# An antibody Fv against phosphoribosyl-AMP cyclohydrolase

## The starting design

The starting design was an antibody Fv modelled against the loops and adjoining strands of bacterial phosphoribosyl-AMP cyclohydrolase, an enzyme of histidine biosynthesis.

Target sequence: MTTDPIEPKCREQGSEFLPKFDSNGLLSAVVTHAETAEVLMVAFMDREALDATIASGEAHFHSRSRGRLWKKGESSGHVLKVAEIGVDCDQDALVLRCHPQGPTCHTGAASCFYRRLEDGSLHRV

Starting design: VH: EVQLVQSGAEVKKPGASVKVSCKASGYTFTDYYMHWVRQAPGQGLEWIGYILPQVGFTTYRRKFQGRVTMTADTSTSTVYMELSSLRSEDTAVYYCARFELDQDDVGYLDYWGQGTLVTVSS VL: DVQVTQSPSSLSASVGDRVTITCRSSQSALTTVKVDLLSWYLHKPGKAPQLLIYEASIRASGVPDRFSGSGSGTDFTLTISSLQPEDFATYYCQQNKGSRFTFGQGTKVEIK

Predicted structure:
């Protein structure tokens, strides 16, 4: 069935951090504002990005367009300081509760979710 | 095509303030940072700071902190830089420049205004 | 603070010459995504500066292929393979890692 050597109950019921990466070596990370809970962005982490995030306390991700590690804020200065890491039940997704050090989106918006789908069209919020 | 058009030359006395404008066209004004850079006579380029017009977020080089204020008017697609407590060493050509930033936080200054000469004379 | 130093400060050259300008940064411009945040600009008095090269080696739109950039980390080079009359100007390198926008002191390329 699955090629994952770790049984599902070990991840779901135990206390050990056993992140489950997909077949591309990635898991999802949702970034929220630590004070308001607003969703700021969604990105992906591989093992390297997760380890760098934990070690530094600042969010790192896997760039799917460049195929390698990137640190949020390296050019802009707008880093995401991680206050808490939430782990979902089967450990294949994370919530990073962050204190953003400036606008999170590269477009200048506070959140990358600055548009709403309404009647088949995108409208800025 | 992208254009950044700045206000005209200014002559000021020491201790006064100057406000330089930069009007943008040919792109979505609120999606890009705007930077200010100056060049004093016989000197190289010196970065002053930037503004993010969509939210009004600013960052200033420490040297200018407390003397510079940047604002944006999204209805006219115009950025303003005000420099107060002027000194003779503030005599320079002041440039606005657009900062392109991609999703991986890689950025560079791609388009520049024509420059505004500010002369501070006693 | 980051210091960016260009060499030479000025040079004299003739049309058709190959020109090289070096740029050294006190701190690495290389990001985690393995992109150098290093740009080159051309500047003539009375005109806007013009972007030539970004990410150390990528020519900006409309820039002739006689301009090329190379290097990584702390050491970078701008090369003009065959100097043209419009290329007599001052050239600046610039690093912007961590929102620290630092320009080199400039290199003036003058007609011989």
């Amino acid at each position: 069935m699955t090629t994952d050597p770790i049984e599902p109950k070990c991840r779901e019921q135990g206390s050990e951090f056993l992140p489950k990466f997909d077949s591309n070596g990635l898991l999802s990370a949702v970034v929220t504002h630590a004070e308001t809970a607003e969703v700021l962005m969604v990105a992906f982490m591989d093992r390297e990005a997760l380890d760098a995030t934990i070690a530094s306390g600042e969010a790192h991700f896997h760039s799917r367009s460049r195929g390698r590690l990137w640190k949020k804020g390296e050019s802009s200065g707008h880093v995401l300081k991680v206050a808490e890491i939430g782990v979902d039940c089967d450990q294949d997704a994370l919530v990073l509760r962050c204190h953003p050090q400036g606008p999170t989106c590269h477009t200048g918006a506070a959140s990358c979710f600055y548009r709403r789908l309404e009647d088949g069209s995108l409208h800025r919020v | 095509e992208v254009q950044l058009v700045q206000s005209g030359a200014e002559v000021k006395k020491p201790g006064a303030s100057v406000k330089v404008s930069c009007k943008a066209s040919g792109y979505t004004f609120t999606d890009y940072y705007m930077h200010w850079v100056r060049q004093a006579p016989g000197q190289g380029l010196e970065w002053i700071g930037y503004i993010l017009p969509q939210v009004g977020f600013t960052t200033y080089r420490r040297k200018f902190q407390g003397r510079v204020t940047m604002t944006a008017d999204t209805s006219t697609s115009t950025v303003y830089m005000e420099l107060s407590s002027l000194r003779s060493e503030d005599t320079a050509v002041y440039y606005c420049a657009r900062f392109e930033l991609d999703q991986d936080d890689v950025g560079y200054l791609d388009y520049w205004g024509q420059g505004t000469l500010v002369t501070v004379s006693s | 603070d980051v210091q960016v130093t260009q060499s030479p400060s000025s040079l004299s050259a003739s049309v058709g010459d190959r020109v090289t300008i070096t740029c050294r940064s006190s701190q690495s411009a290389l990001t985690t995504v393995k992109v150098d945040l290093l740009s080159w600009y051309l500047h003539k008095p009375g005109k806007a500066p013009q972007l030539l090269i970004y990410e150390a080696s990528i020519r900006a739109s409309g820039v002739p292929d006689r301009f090329s950039g190379s290097g990584s980390g702390t050491d970078f080079t701008l090369t003009i393979s065959s100097l043209q009359p419009e290329d007599f100007a001052t050239y600046y390198c610039q690093q912007n890692k961590g929102s620290r926008f630092t320009f080199g002191q400039g290199t003036k390329v003058e007609i011989k």

All structures and binding effects here were computed from a model's assessment of the interface, not measured. Binder residues are labelled VH or VL, and numbering is sequential along each chain.

CDR-H3 sat in the middle of the site, with VH Asp102 and Asp104 salt-bridged to target Arg66 and VH Asp105 hydrogen-bonded to the backbone of the target's Gly73–Ser76 loop. On one side, CDR-L1 lay over target Arg68, Leu69 and Trp70. On the other, CDR-H2 covered target His78 and Pro103, while VH Asp31 in CDR-H1 paired with target Arg124.

## The CDR-H2 edge and the VL loops

In round 1, VH Gln54Tyr was predicted to leave the Fv about as able to bind as before. The glutamine had rested against target Ala109 and hydrogen-bonded to its backbone, whereas the tyrosine bonded to the backbone of target Val125. One contact apparently made up for the other, and the starting design remained the current lead.

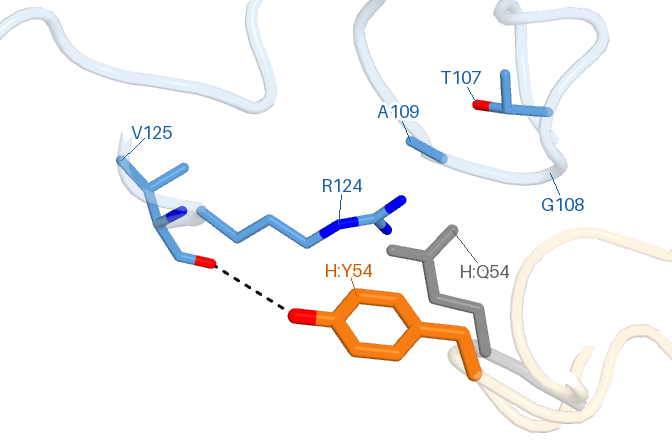
VH Gln54Tyr near target Ala109, Arg124 and Val125, with the old side chain gray, the new one orange and target residues blue. Dashes in these pictures mark polar contacts in a single prediction; the text goes by what most predictions agree on, which may be fewer bonds.

In round 2, the VL Thr31Ala variant showed greatly improved predicted binding and became the current lead. The threonine in CDR-L1 had packed against target Glu74, which the alanine only grazed. Elsewhere, VH Asp104 and Asp105 settled against target Trp70, and the VH Gly107 backbone bonded to target Ser75. Hydrogen bonds from VH Asp104 to target Ser65 and between the backbones of VL Ser99 and target Ser75 were lost. The smaller side chain may have let CDR-H3 seat more closely.

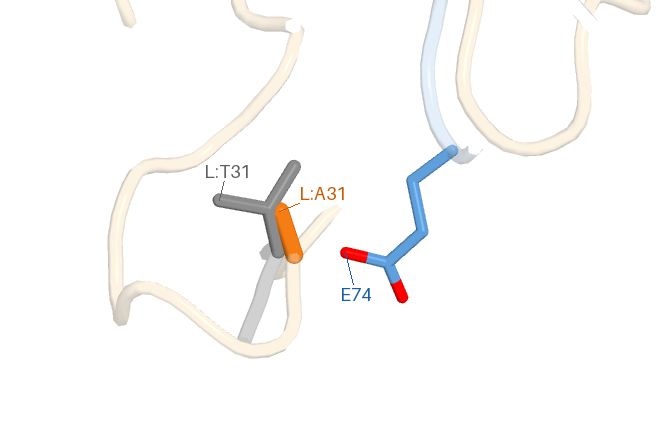
VL Thr31Ala beside target Glu74.

For VL Ser99Gly in round 3, the prediction was about the same binding, and the substitution was not kept. The serine in CDR-L3 had hydrogen-bonded to the backbone at target Glu74 and Ser76, while glycine only skimmed that loop. Those bonds may have added little net benefit, as often happens when polar groups can bond equally well to water.

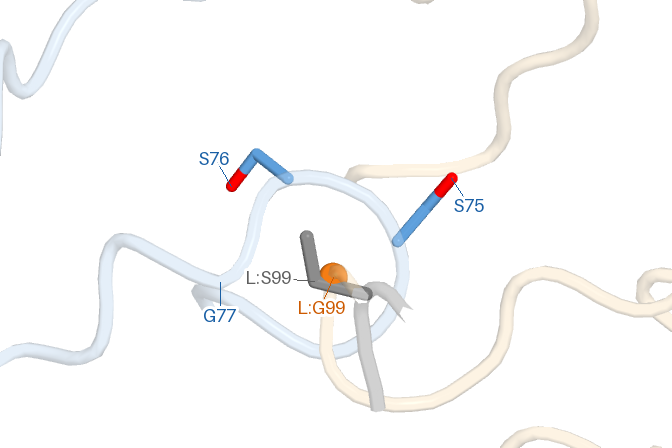
VL Ser99Gly beside target Ser75, Ser76 and Gly77.

## CDR-H3 and its flanks

After VH Gln103Asn/Val106Glu in round 4, the Fv was expected to bind far more loosely. In the current lead, VH Gln103 lay against target His106, and VH Val106 lightly touched target Arg66 and Ser75. The variant could not be placed reliably on the target. A shorter reach toward the histidine or another charge in an already acidic CDR-H3 could have been responsible, but neither was tested alone.

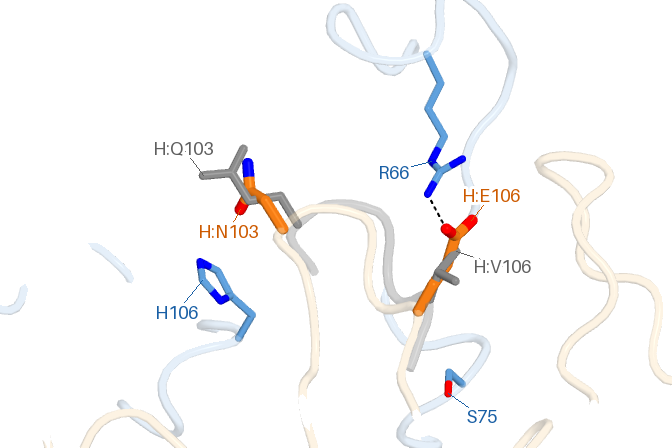
VH Gln103Asn/Val106Glu with target Arg66, Ser75 and His106.

Round 5's VH Phe57Ser was predicted to leave the Fv less able to bind. The CDR-H2 phenylalanine had covered target His78, Gly102 and Pro103, and serine made no lasting contact. Aromatic rings pack well on proline and exposed backbone, which a small polar side chain probably could not reach here.

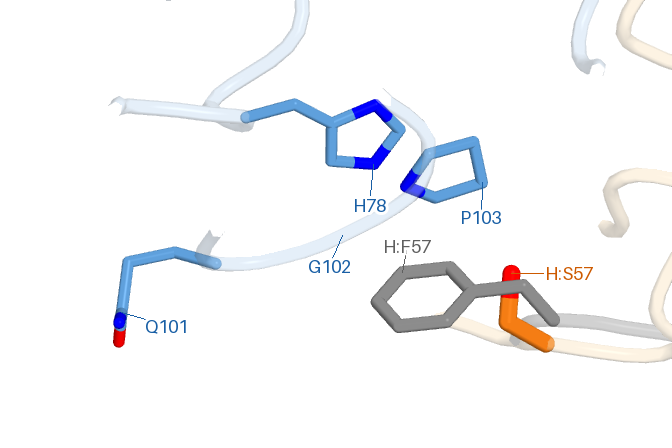
VH Phe57Ser with target His78, Gly102 and Pro103.

In round 6, the VL Ala31Arg variant showed reduced binding in the model. Arginine restored packing against target Glu74, but no salt bridge appeared despite the opposite charges. VH Gly107 and Tyr50 lost hydrogen bonds to target Ser75 and Ser76, respectively, and VL Val35 came away from target Arg66. As with threonine, bulk here seemed to cost better contacts elsewhere.

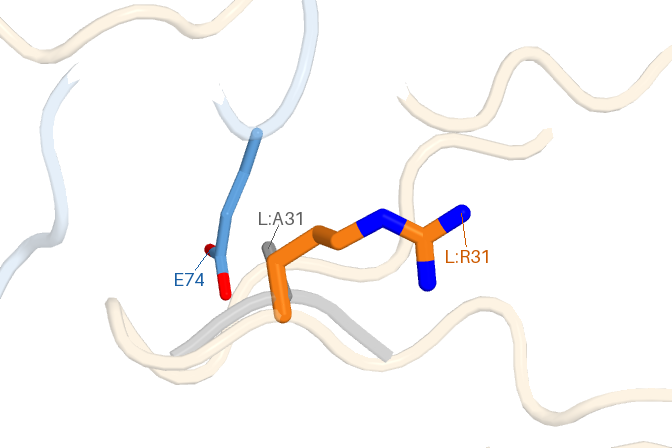
VL Ala31Arg beside target Glu74.

For VH Gly107Tyr in round 7, the computed result was much worse binding. This CDR-H3 glycine had bonded through its backbone to target Ser75, and the tyrosine variant had no dependable binding geometry. The loop may have needed glycine's small size or its unusual backbone freedom.

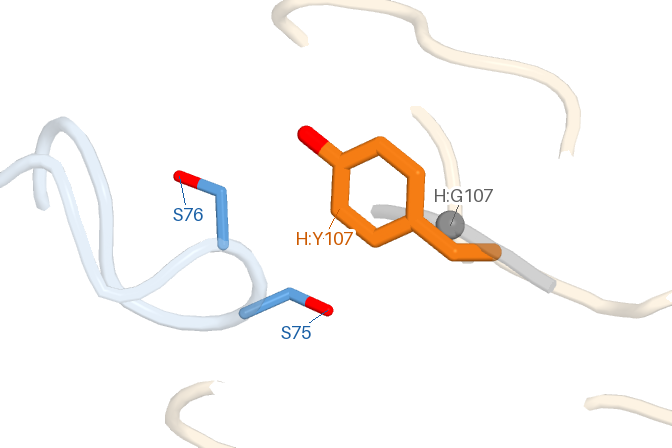
VH Gly107Tyr near target Ser75 and Ser76.

After VH Leu52Tyr in round 8, the Fv was expected to bind more loosely. The CDR-H2 leucine had touched target Pro103 and Gly108, but tyrosine held only the proline. VH Leu101 gained packing on target Ser76, while VL Ser99 lost its bond to that residue's backbone. The ring was probably too large to fit the same space.

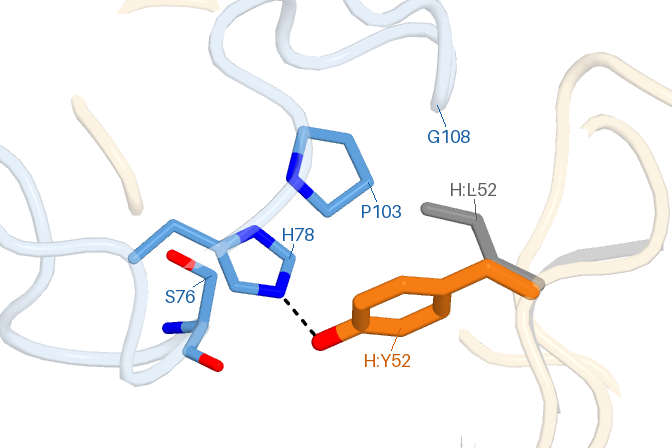
VH Leu52Tyr with target Ser76, His78, Pro103 and Gly108.

In round 9, VH Phe57Asp was predicted to weaken the Fv's hold on the target. Aspartate only brushed target Gly102 and Pro103 and gave up the contact with target His78. Together with the serine result, this suggested that the patch favored a broad nonpolar face over a short polar group, charged or not.

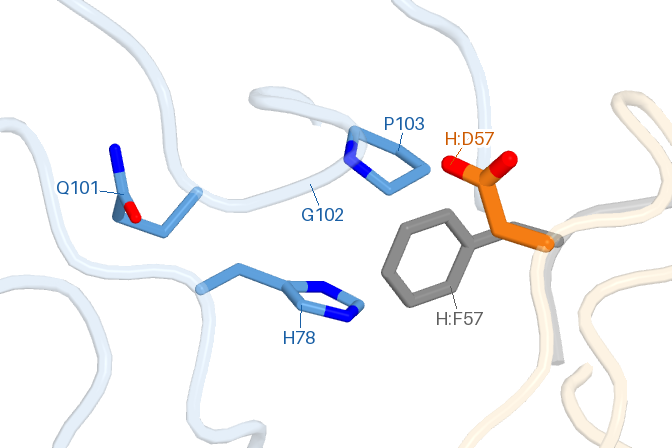
VH Phe57Asp with target His78, Gly102 and Pro103.

Round 10's VH Leu101Ser variant showed sharply reduced predicted binding. The CDR-H3 leucine had packed against target His106. With serine, no trustworthy arrangement of the complex emerged, so the loss of nonpolar cover for the histidine ring was only a plausible explanation.

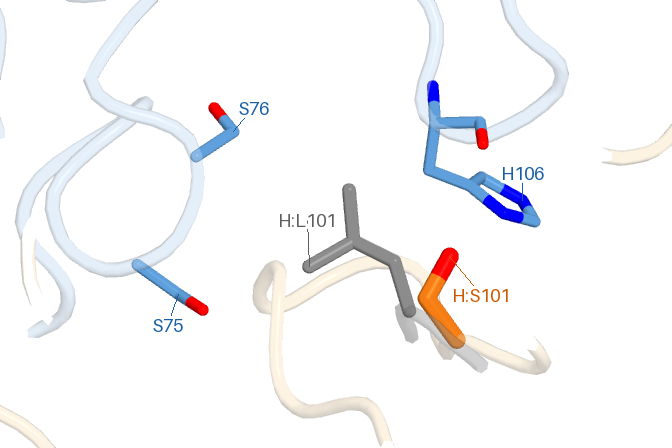
VH Leu101Ser near target Ser75, Ser76 and His106.

For VH Leu52Val in round 11, the prediction was better binding, and it joined VL Thr31Ala in the current lead. Valine kept the leucine's contacts with target Pro103 and Gly108, and VH Phe57 now also reached target Gln101. A shorter nonpolar side chain may have let CDR-H2 lie closer without leaving a gap.

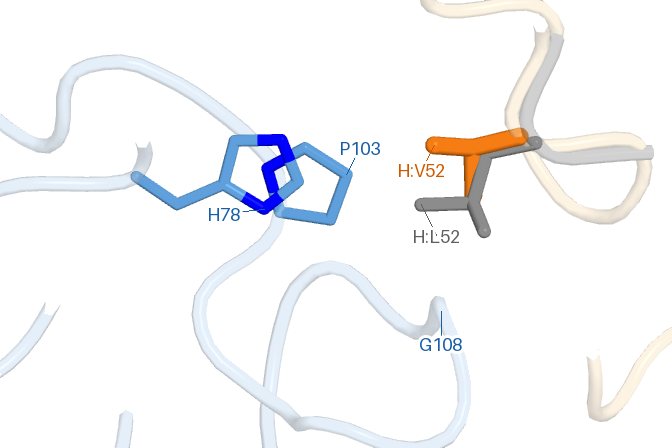
VH Leu52Val with target His78, Pro103 and Gly108.

## Around the target's Gly73–Ser76 loop

After VH Asp105Tyr/VL Glu55Gln in round 12, the Fv was expected to bind less tightly. In the current lead, VH Asp105 paired with target Lys72 and hydrogen-bonded along the Gly73–Ser76 backbone, whose amide groups would suit a carboxylate. Tyrosine instead bonded to target Ser63 and Ser65 and leaned on Arg66 and Trp70. VH Asp104 switched from target Ser63 and Arg66 to Lys72 and Gly73, as though filling the vacancy. In CDR-L2, the glutamine gave up VL Glu55's salt bridge to target Arg66. Either lost charge could have mattered on this basic surface.

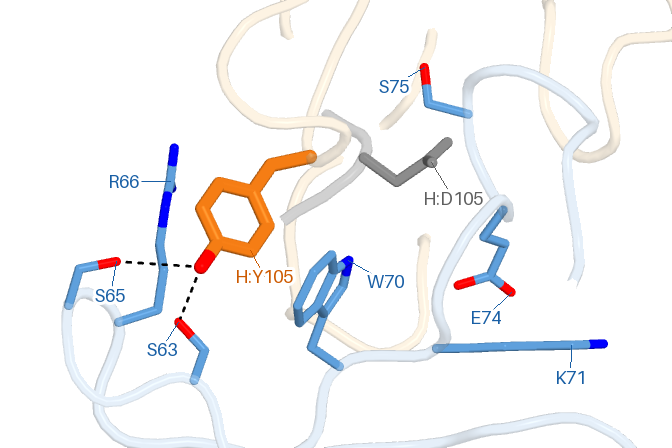
VH Asp105Tyr among target Ser63, Ser65, Arg66 and Trp70.

In round 13, VH Asp105Asn/VL Thr32Asp was predicted to leave the Fv far less able to bind. The model found no convincing placement, so only the old contacts offered clues. Asparagine removed the charge that had paired with target Lys72. VL Thr32 had packed on target Leu69 and Trp70 and hydrogen-bonded to Glu74, which an aspartate might repel. The two effects could not be separated.

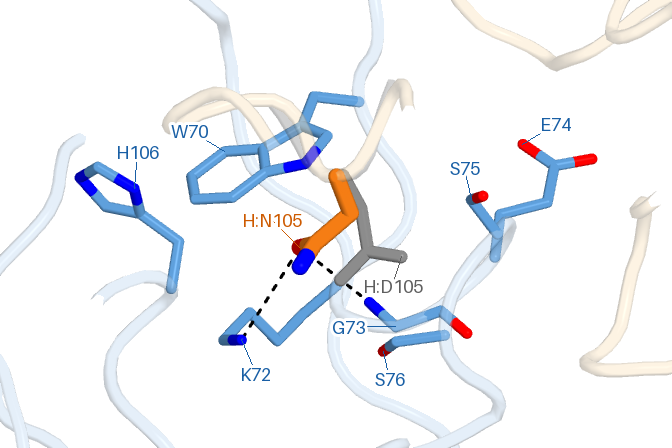
VH Asp105Asn with target Trp70, Lys72 and the Gly73–Ser76 loop.

## CDR-H1 and the packing surfaces

In round 14, the VH Thr30Ile/VL Phe101Leu variant showed improved computed binding, and both substitutions entered the current lead. In CDR-H1, isoleucine packed against target Arg124, which threonine had hardly reached. In CDR-L3, leucine lost the phenylalanine's faint contact with target Ser75. VH Tyr33 and Asp105 gained packing on target Gly108 and Ser76, respectively, and VL Asn96 bonded to the target Ser75 backbone, although VL Val35 left target Arg66. Nonpolar contact with target Arg124, extra room near the loop, or both may have helped.

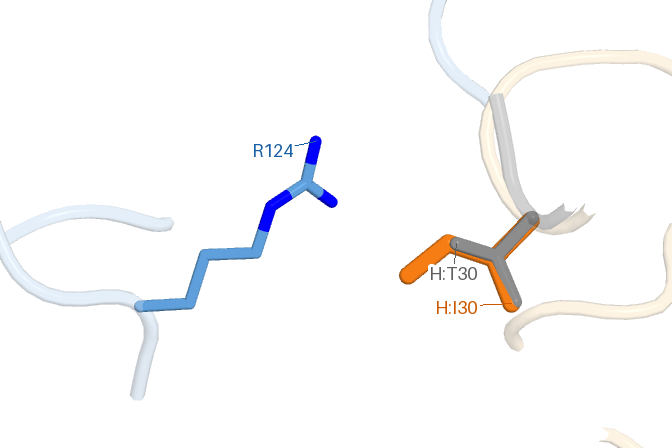
VH Thr30Ile beside target Arg124.

For VH Val52Trp/VL Val33Trp in round 15, the modelled outcome was far worse binding. VH Val52 had fitted against target Pro103 and Gly108, and VL Val33 against target Arg66, Arg68 and Trp70. No reliable complex was obtained. Tryptophan could have crowded either site, in keeping with the earlier tyrosine at VH position 52.

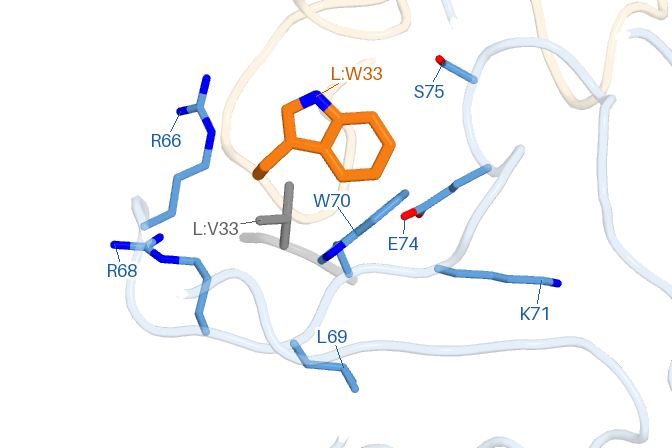
VL Val33Trp among target Arg66, Arg68, Leu69 and Trp70.

After VH Leu101Arg in round 16, the Fv was expected to bind much more loosely. Arginine exchanged the leucine's packing on target Ser76 and His106 for a hydrogen bond to the histidine's backbone. VH Phe57 shifted from target Gln101 to His78, VH Tyr33 and Tyr50 lost contacts, and VL Gly98 gained a backbone bond to target Ser75. As with serine, a polar side chain seemed a poor replacement for nonpolar packing.

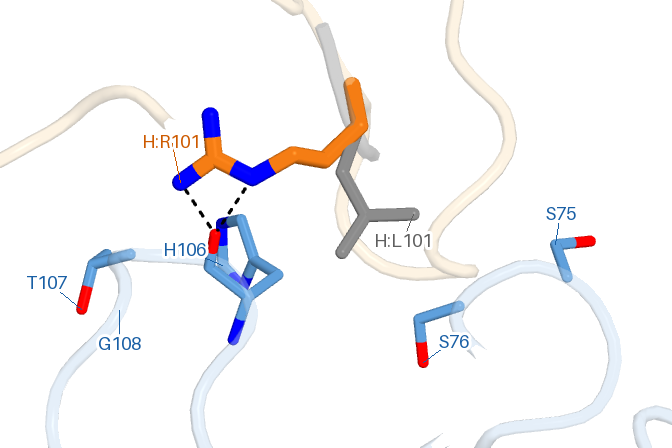
VH Leu101Arg near target Ser76, His106 and Gly108.

In round 17, VL Thr32Leu was predicted to leave the Fv less able to bind. Leucine still touched target Leu69, and its backbone still bonded to target Glu74. However, the hydroxyl's bond to that glutamate and the packing on target Trp70 disappeared, and VL Ser99 lost bonds to the backbone of target Ser75 and Ser76. Threonine's small, partly polar side chain appeared to suit this mixed surface better.

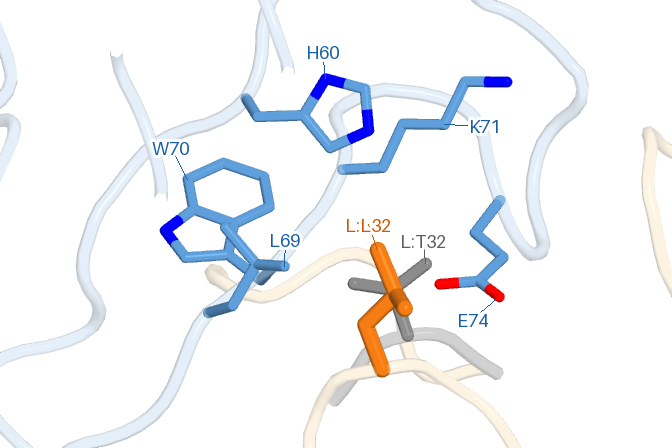
VL Thr32Leu with target Leu69, Trp70 and Glu74.

## The whole interface

The best design was the round 14 lead, which carried VH Thr30Ile/Leu52Val and VL Thr31Ala/Phe101Leu. It had a confidently modelled interface and was predicted to bind far better than the starting design.

Final design: VH: EVQLVQSGAEVKKPGASVKVSCKASGYTFIDYYMHWVRQAPGQGLEWIGYIVPQVGFTTYRRKFQGRVTMTADTSTSTVYMELSSLRSEDTAVYYCARFELDQDDVGYLDYWGQGTLVTVSS VL: DVQVTQSPSSLSASVGDRVTITCRSSQSALATVKVDLLSWYLHKPGKAPQLLIYEASIRASGVPDRFSGSGSGTDFTLTISSLQPEDFATYYCQQNKGSRLTFGQGTKVEIK

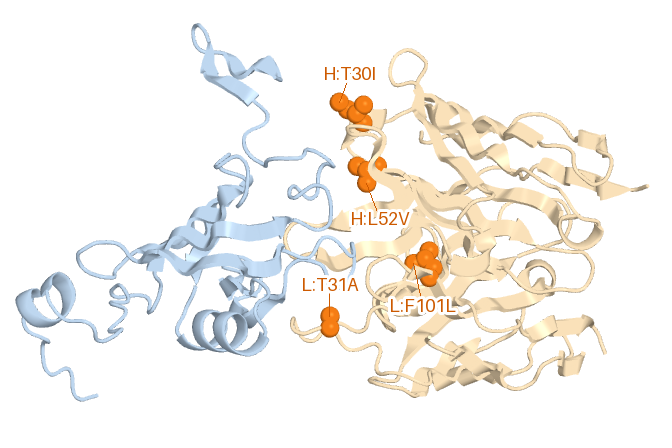
The final complex, with the target pale blue, the binder pale orange and side chains that differ from the start as orange spheres.

The predictions favored an acidic centre, with VH Asp105 against the target's Lys72–Ser76 stretch and VH Asp102, VH Asp104 and VL Glu55 around target Arg66. They also favored well-fitted nonpolar side chains: VH Leu101 on target His106, and an aromatic VH Phe57 and compact VH Val52 around target Pro103. VL Thr32 supplied a hydroxyl for target Glu74 and, with VL Val33, covered target Trp70. Small residues were preferred at VL position 31 and VH position 107. VH Ile30 and VL Leu101 were supported only as a pair, while VH position 54 and VL position 99 each tolerated the one alternative tried.

The predictions argued against adding bulk at VL position 31 or VH positions 52 and 107, and against the polar replacements tried at VH positions 57 and 101. Removing the charge of VH Asp105 also looked unfavorable, though that evidence came only from paired substitutions.